The target was bacterial endonuclease III, a DNA repair enzyme that removes oxidized pyrimidines. Its binding site was a largely polar surface of helices and loops, with basic and acidic side chains close together.

Target sequence: MEKTPIVNKFLEFLDGRFPDAKCELTHKNLYELAISTILSAQCTDEMVNKITPSLFQQYPDFFSLSNADIEHLKQIIKPTGFYNNKAKSILSLAKVVVENYKGELPLEMEILVKLPGIGRKTANVILSEYGTPSGIVVDTHVARVSKRLGLTTYDDPIKIEKDLISLIPEDRWGKISHQIIHFGRQICKARKPECSNCEMRDFCSYYKQQ

Starting minibinder, 67 residues: MKEKLKDFIRYTQNSYNWFLDNAFEEKYDETDEELSIEEIIKILDKAVKKYYKIFLSHIKEYKEENL

Here is the predicted structure of the unmutated complex.
């Protein structure tokens, strides 16, 4: 089936239903977004947002964070879980950014993905908010929704992203993942999706196969 | 050869971290309750098993690119 009509309908649906979708991590600048995104691993955005005001009051930039006592960092971020590795990652990131980039996080995909604690998902989050989007953020909601709609056949997030960027207009890459996350939480749920309330059901491979 | 191997390790490590980092997203969509140790282990075990399938695919691709 040609995918251009389903993509156009999907974008129209997302804009109509989720016009105000945005990054849910509270942040004032690039530094705060980078740290908050790392802390969000295995954690809710709500929990991260509860602890980051205290963290950023005490460590407002990469320079201050690079000098932090790791045990103090662990205490602050403990509610986010997996805090031993998270503390090591944010401390290591801060040291590299200070030592190699004068305290300024570079906004280039190929550099970002080589930094401590920053994989492709995190790099795409950073670039969509503060740079030029290099791709589409793929989380489990994006992976599930795109597969159900037939936009990809892959389970590998990198291959899912490649399929999506080939289909979605570049000017939509920054916003579309936020819209899909809301759609996946509210309608296209992992368990018992609300297909009766889904405007995409007439175009949806998953629904047609039920 | 060394650079290709480093890139491959980084690539597959990124996929491993993705599955672990996002392992709890669907469960947190369902509940705000604190997860038991047993539930955490089960969720992580499932994520590692999903990654293993992807890892086998990465190995196949690496072999095809370097024959």
């Amino acid at each position: 089936m040609e995918k251009t009509p389903i993509v156009n309908k999907f974008l129209e649906f997302l804009d109509g239903r989720f016009p105000d979708a945005k990054c849910e991590l509270t942040h004032k600048n690039l530094y705060e977004l980078a740290i908050s995104t790392i802390l969000s691993a295995q954690c809710t955005d709500e929990m991260v947002n509860k602890i980051t005001p205290s963290l950023f009051q005490q460590y407002p930039d990469f320079f201050s964070l690079s000098n932090a006592d790791i045990e103090h960092l662990k205490q602050i971020i403990k509610p986010t879980g997996f805090y031993n590795n998270k503390a090591k990652s944010i401390l290591s990131l801060a040291k590299v950014v200070v030592e190699n980039y004068k305290g300024e996080l570079p906004l280039e995909m190929e550099i970002l993905v080589k930094l401590p604690g920053i994989g492709r998902k995190t790099a795409n989050v950073i670039l969509s908010e503060y740079g030029t989007p290099s791709g589409i953020v793929v989380d489990t909601h994006v992976a599930r929704v795109s597969k159900r709609l037939g936009l990809t056949t892959y389970d590998d997030p990198i291959k899912i992203e490649k399929d999506l960027i080939s289909l979605i207009p570049e000017d939509r890459w920054g916003k579309i993942s936020h819209q899909i996350i809301h759609f996946g939480r509210q309608i296209c749920k992992a368990r018992k999706p609300e297909c009766s309330n889904c405007e995409m059901r007439d175009f949806c491979s998953y629904y047609k196969q039920q | 050869m060394k650079e290709k191997l480093k890139d491959f390790i980084r690539y597959t490590q990124n996929s491993y971290n993705w599955f672990l980092d996002n392992a709890f997203e669907e469960k947190y969509d369902e509940t705000d309750e604190e997860l038991s140790i047993e539930e955490i282990i089960k969720i992580l075990d499932k994520a590692v098993k999903k990654y293993y399938k992807i890892f086998l695919s990465h190995i196949k691709e690496y072999k095809e690119e370097n024959l």

The binder's first helix made most of the contacts, including those with target Gln42, Lys121 and the stretch from Val138 to His141. Its second helix reached target Asp155, Asp156 and Lys159. All structures and outcomes here came from computed predictions, not from measurements. Each variant was made from, and compared with, the best design so far, called the parent.

## Variant 1

Ser15Ala, Leu20Thr, Asp21Phe and Asn22Ser were together predicted to destabilize the complex greatly. In the parent, binder Asp21 and the backbone of Leu20 hydrogen-bonded to target Gln42, and binder Asn22 to target Lys121. A bulky phenylalanine may have suited this polar patch poorly, but the variant could not be placed reliably, so the cause remained uncertain.

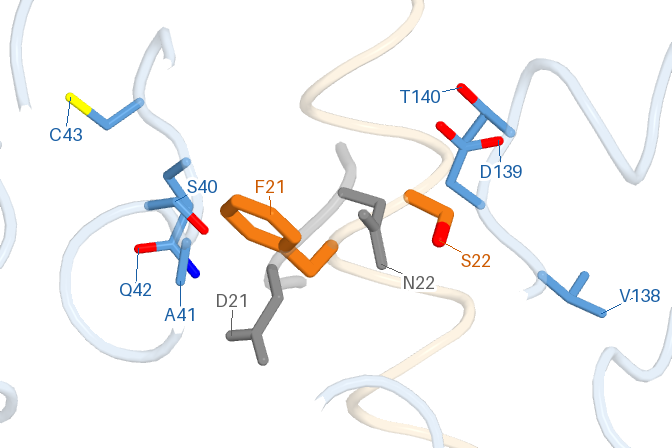
Asn22Ser and Asp21Phe laid onto the parent's pose, with old side chains gray, new ones orange, and target residues, including Gln42 and Thr140, blue. Here and below, any dashes link polar atoms that lie close in one sampled model; the text goes by what most predictions agree on, which may be fewer bonds.

## Variant 2

Combining Phe8Tyr, Tyr28Glu, Asp29Glu and His58Lys gave a large predicted destabilization. Binder Tyr28 had rested against target Cys43 and Thr44, while binder Asp29 engaged target His141 and Arg185, and binder His58 bonded to target Asp156. No dependable binding geometry emerged, though trading an aromatic ring for a flexible acid plausibly cost packing.

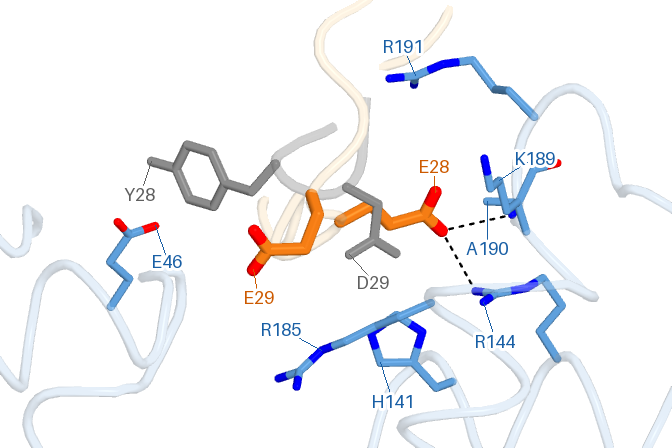
Tyr28Glu and Asp29Glu, with target His141, Arg144 and Arg185.

## Variant 3

With Arg10Lys and Asn22Tyr, the complex was predicted to be far less stable. Binder Arg10 had lain against target Lys114 despite their like charges, and lysine kept that charge. Tyrosine may have been too large to replace binder Asn22 beside target Lys121, but the new contacts could not be established.

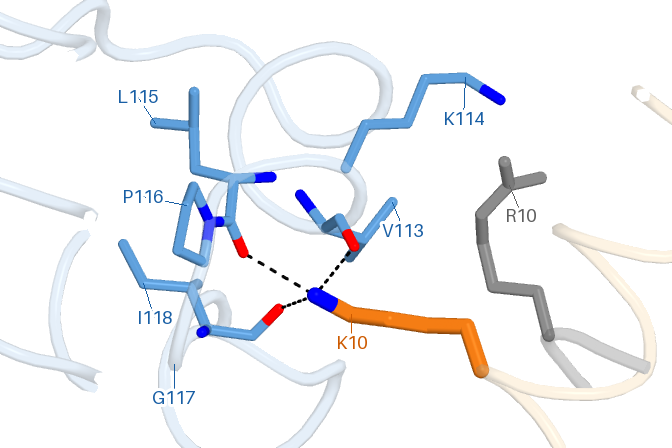
Arg10Lys, with target Val113, Lys114 and Leu115.

## Variant 4

Leu20Ile and Asn22Ser were predicted to stabilize the complex, and this variant became the parent. Binder Ile20 packed against target Gln42, replacing a backbone hydrogen bond. Binder Ser22 bonded to target Thr140 instead of Lys121, which now formed a salt bridge with binder Asp21. Binder Glu26 also gained a hydrogen bond to target Thr140. The smaller serine may have allowed this rearrangement, although its contribution was not separated from that of isoleucine.

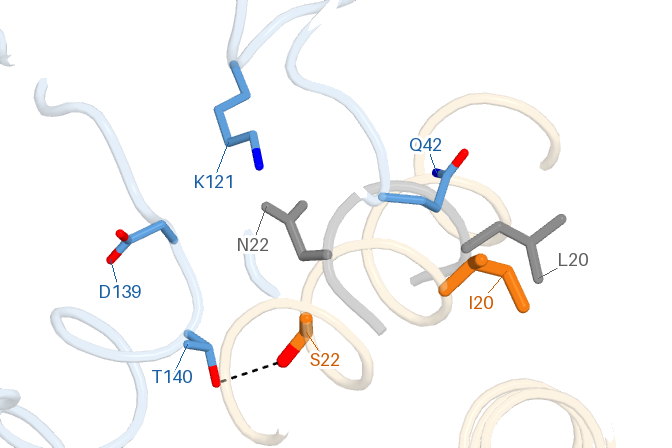
Asn22Ser and Leu20Ile, with target Gln42, Lys121 and Thr140.

## Variant 5

Adding Ala47Gly, Tyr51Trp and Ile54Val raised the predicted stability of the complex, and all three were carried forward. Binder Val54 sat against target Asp155 and Asp156, as isoleucine had, while binder positions 47 and 51 had no lasting target contact before or after. Elsewhere, binder Trp18 regained packing against target Lys121. The contacts did not clearly explain the gain.

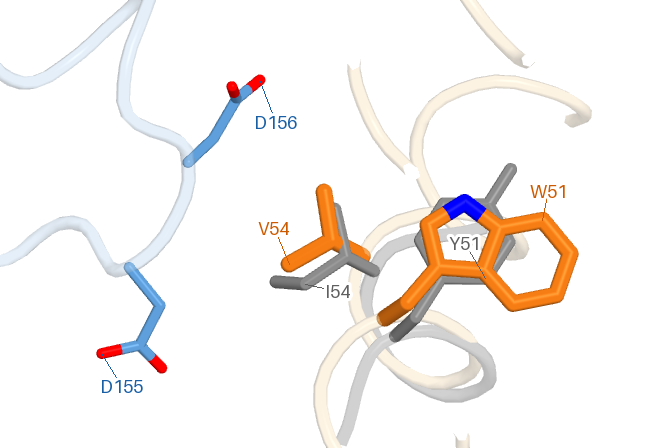
Ile54Val and Tyr51Trp, with target Asp155 and Asp156.

## Variant 6

Tyr11Asn, Trp18Arg and Leu44Ile were predicted to destabilize the complex severely. Binder Trp18 had spread across target Lys121, Val138 to Thr140, Ala143 and Pro157. Arginine kept only the packing against Pro157 and a hydrogen bond to the Val138 backbone, suggesting that it could not replace the broad indole ring. Binder Asn11 also lost tyrosine's contacts with target Asp156 and Ile158.

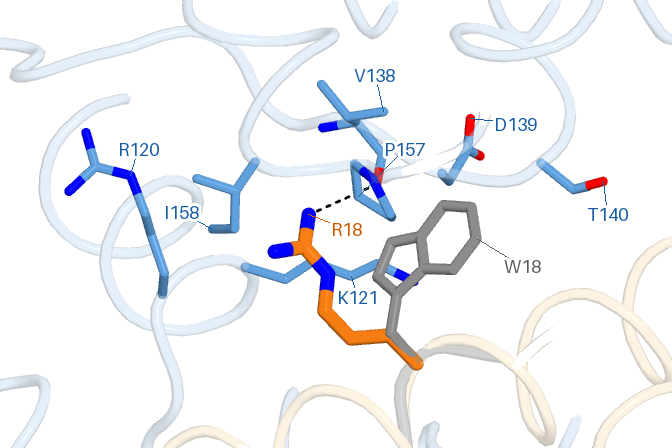
Trp18Arg, with target Lys121, Val138 and Pro157.

## Variant 7

Ser22Asn, Ile41Val, Lys42Glu and His58Gln sharply lowered the predicted stability. Binder Asn22 and Gln58 still hydrogen-bonded to target Thr140 and Asp156, respectively, and binder positions 41 and 42 stayed out of the interface. However, binder Trp18 lost packing against target Lys121 and Thr140, and binder Glu26 lost its bond to that threonine. The larger asparagine may have crowded its neighbors.

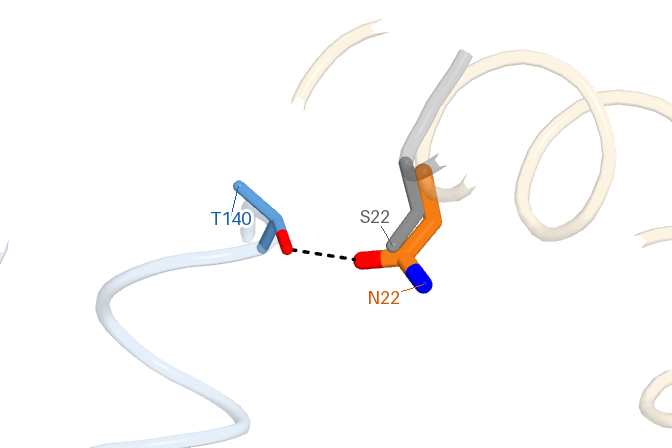
Ser22Asn, with target Thr140.

## Variant 8

For Glu30Leu, His58Arg and Glu61Asn, the prediction was a much less stable complex. Binder Glu30 and Glu61 had formed salt bridges with target Arg191 and Lys159, respectively, which neutral side chains could not reproduce. That loss was a plausible cause, but the modelled arrangement was too uncertain to judge any single change.

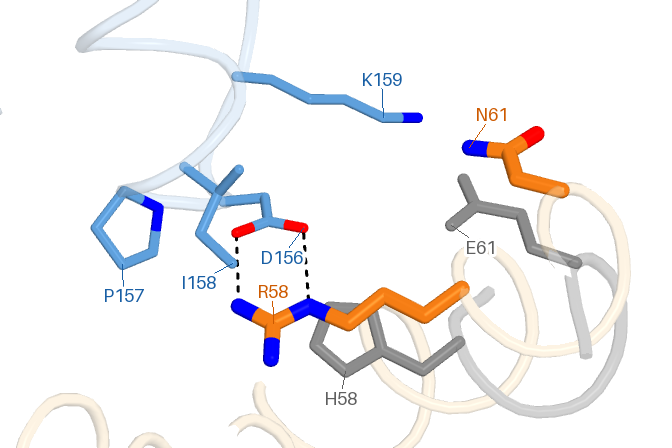
His58Arg and Glu61Asn, with target Asp156 and Lys159.

## Variant 9

Tyr11Glu, Trp18Val and Ile20Ala were expected to destabilize the complex greatly. Each shrank a binder side chain that had packed against the target: Tyr11 against target Ile158, Trp18 against the center of the site, and Ile20 against target Gln42. No reliable pose was found, but lost packing was a likely explanation.

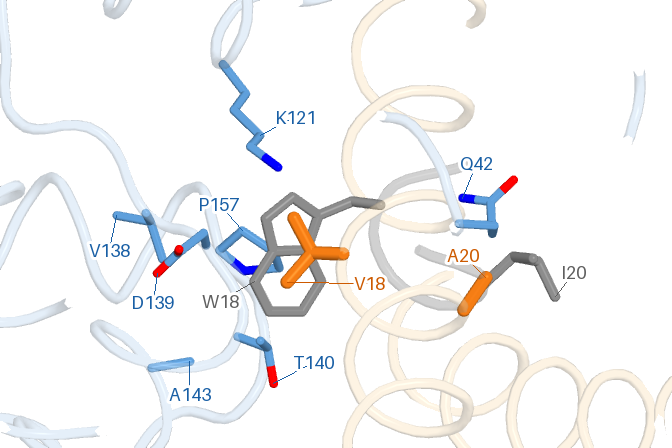
Trp18Val and Ile20Ala, with target Gln42, Val138 and Pro157.

## Variant 10

Phe24Ile, Glu25Asp and Glu30Asp brought a steep fall in predicted stability. Binder Ile24 still touched target Gln42 but no longer reached Phe82. Binder Asp25 lost the salt bridge to target Lys121 and the hydrogen bond to the target's Thr140 backbone, while binder Asp30 touched target Arg191 without a salt bridge. Although the acids kept their charge, they apparently lacked the necessary reach.

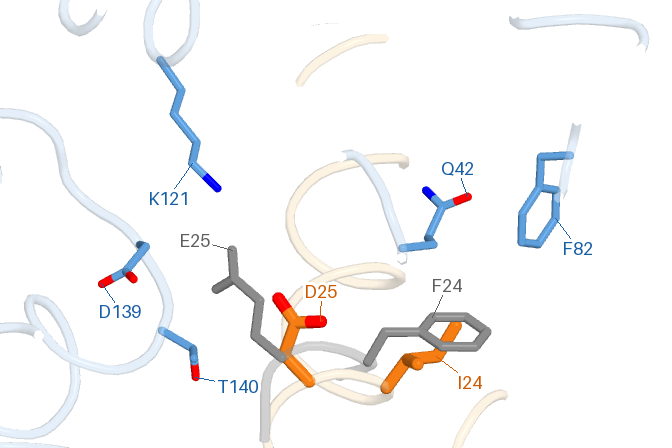
Glu25Asp and Phe24Ile, with target Phe82, Lys121 and Thr140.

## Variant 11

Together, Asp7Ile, Ser22Asn, Tyr28Phe and Asp29Glu were predicted to be strongly destabilizing. Binder Phe28 packed against target Gln42 instead of Cys43 and Thr44. Binder Glu29 held on to target His141 but lost the salt bridge to Arg185, so a longer acid did not guarantee better pairing. As in variant 7, asparagine at binder position 22 coincided with reduced packing by binder Trp18. New contacts elsewhere evidently did not compensate.

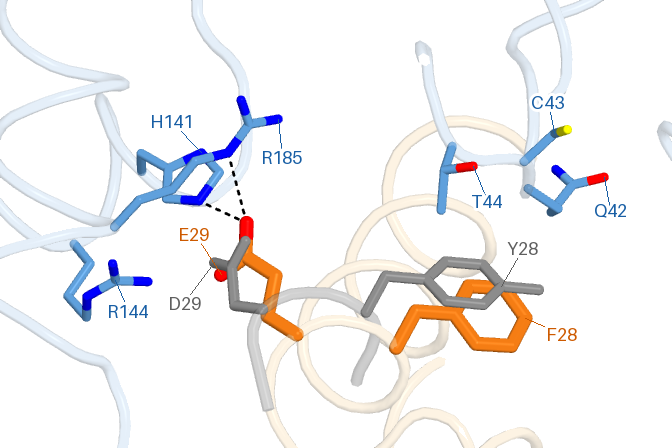
Asp29Glu and Tyr28Phe, with target Gln42, His141 and Arg185.

## Variant 12

Pairing Ser22Asn with Val54Arg left the modelled complex far less stable. Binder Ser22 had bonded to target Thr140, and binder Val54 had lain against target Asp155 and Asp156. Arginine offered those acids a complementary charge, but added bulk at either position may have outweighed it. Without a trustworthy pose, this remained an inference.

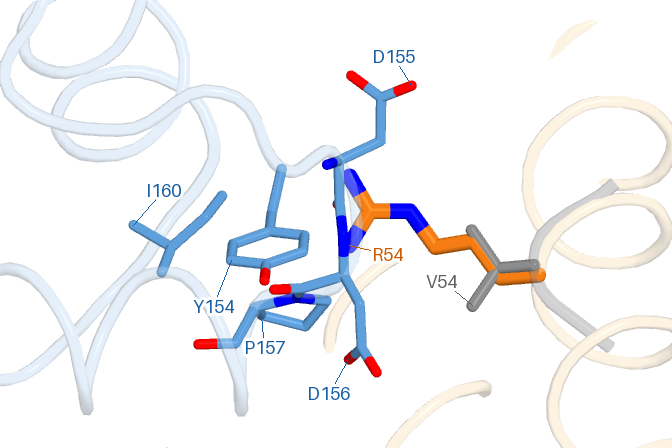
Val54Arg laid onto the parent's pose, with target Asp155 and Asp156.

## Variant 13

Ile9Lys, Asn14Asp, His58Arg and Tyr62Phe were predicted to stabilize the complex, giving a new parent. Binder Asn14 had only grazed the target, whereas Asp14 packed against target Gly119 and hydrogen-bonded to the backbone of Arg120. That residue began a helix, where exposed backbone amides often suit a carboxylate. Binder Arg58 formed a salt bridge with target Asp156 in place of histidine's hydrogen bond, although binder Tyr11 lost its bond to the same acid. Either new pairing could have helped, while binder positions 9 and 62 made no persistent target contact.

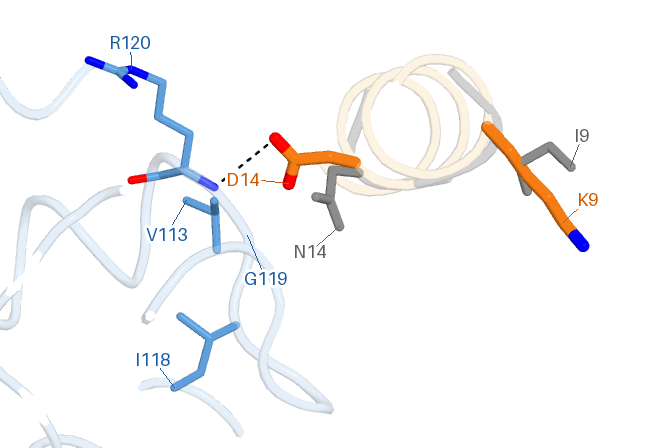
Asn14Asp and Ile9Lys, with target Gly119 and Arg120.

## Variant 14

With Phe19Asp, Arg58Asn and Glu61Leu, predicted stability dropped far below the parent's. Binder Phe19 had covered target Pro157, a nonpolar surface probably ill suited to aspartate. The other changes removed the charges that paired with target Asp156 and Lys159. The variant had no well-defined placement, and these effects could not be separated.

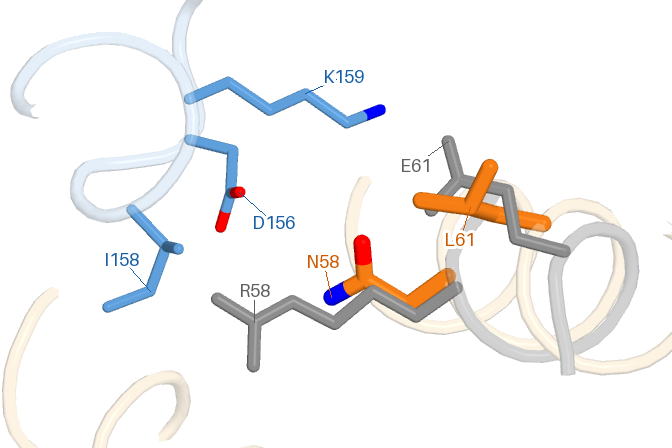
Arg58Asn and Glu61Leu, with target Asp156, Ile158 and Lys159.

## Variant 15

Glu25Gln, Glu34Pro and Glu65Lys left the predicted stability essentially unchanged, so the parent was retained. Binder Gln25 kept glutamate's packing against target Thr140 and the hydrogen bond to its backbone. It gave up the salt bridge to target Lys121 but also removed a like charge beside target Asp139, and these effects may have cancelled. Binder positions 34 and 65 lay outside the interface.

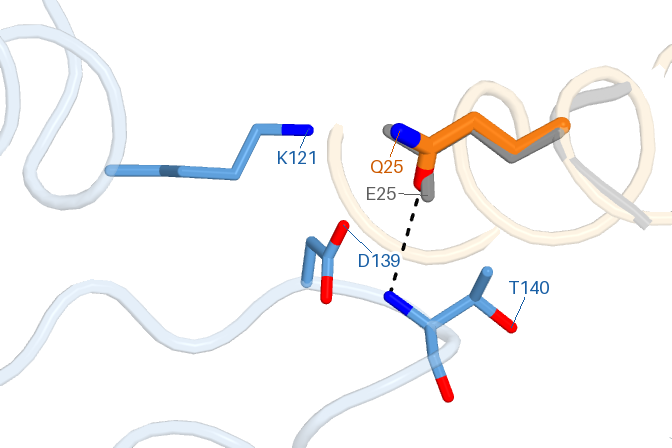
Glu25Gln, with target Lys121, Asp139 and Thr140.

## What the predictions favored

The best design was variant 13, which included the changes from variants 4 and 5 and was predicted to form a far more stable complex than the starting design.

Final sequence: MKEKLKDFKRYTQDSYNWFIDSAFEEKYDETDEELSIEEIIKILDKGVKKWYKVFLSRIKEFKEENL

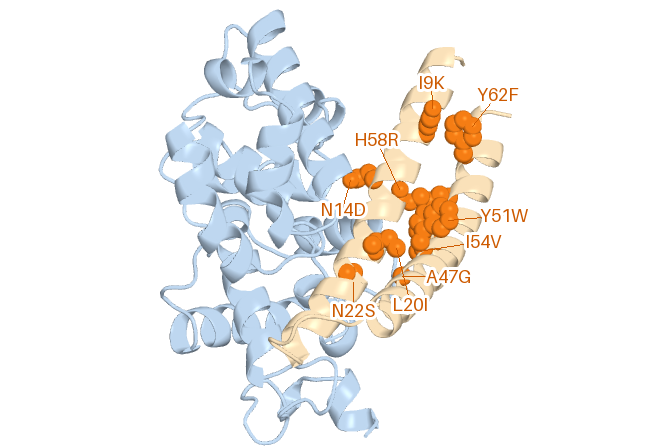
The final complex, with the target pale blue, the binder pale orange, and side chains that differ from the start as orange spheres.

The predictions favored aromatic packing from the binder's first helix: Trp18 across the center of the site, Phe19 on target Pro157, Phe24 on target Gln42 and Phe82, and Tyr28 on target Cys43 and Thr44. Among these rings, they preferred isoleucine at binder position 20 and a small hydrogen-bonding serine at 22. At binder position 25, reaching the target's Thr140 backbone seemed to matter more than charge.

Around this core, they favored binder Asp14 at the backbone of target Arg120, and salt bridges from binder Asp21, Asp29, Glu30, Arg58 and Glu61 to target Lys121, Arg185, Arg191, Asp156 and Lys159, respectively.

They disfavored variants that replaced the binder's interface aromatics, enlarged position 22, altered the length of its paired acids or neutralized its outer salt bridges. Because every variant combined several changes, these preferences for individual positions remained inferences.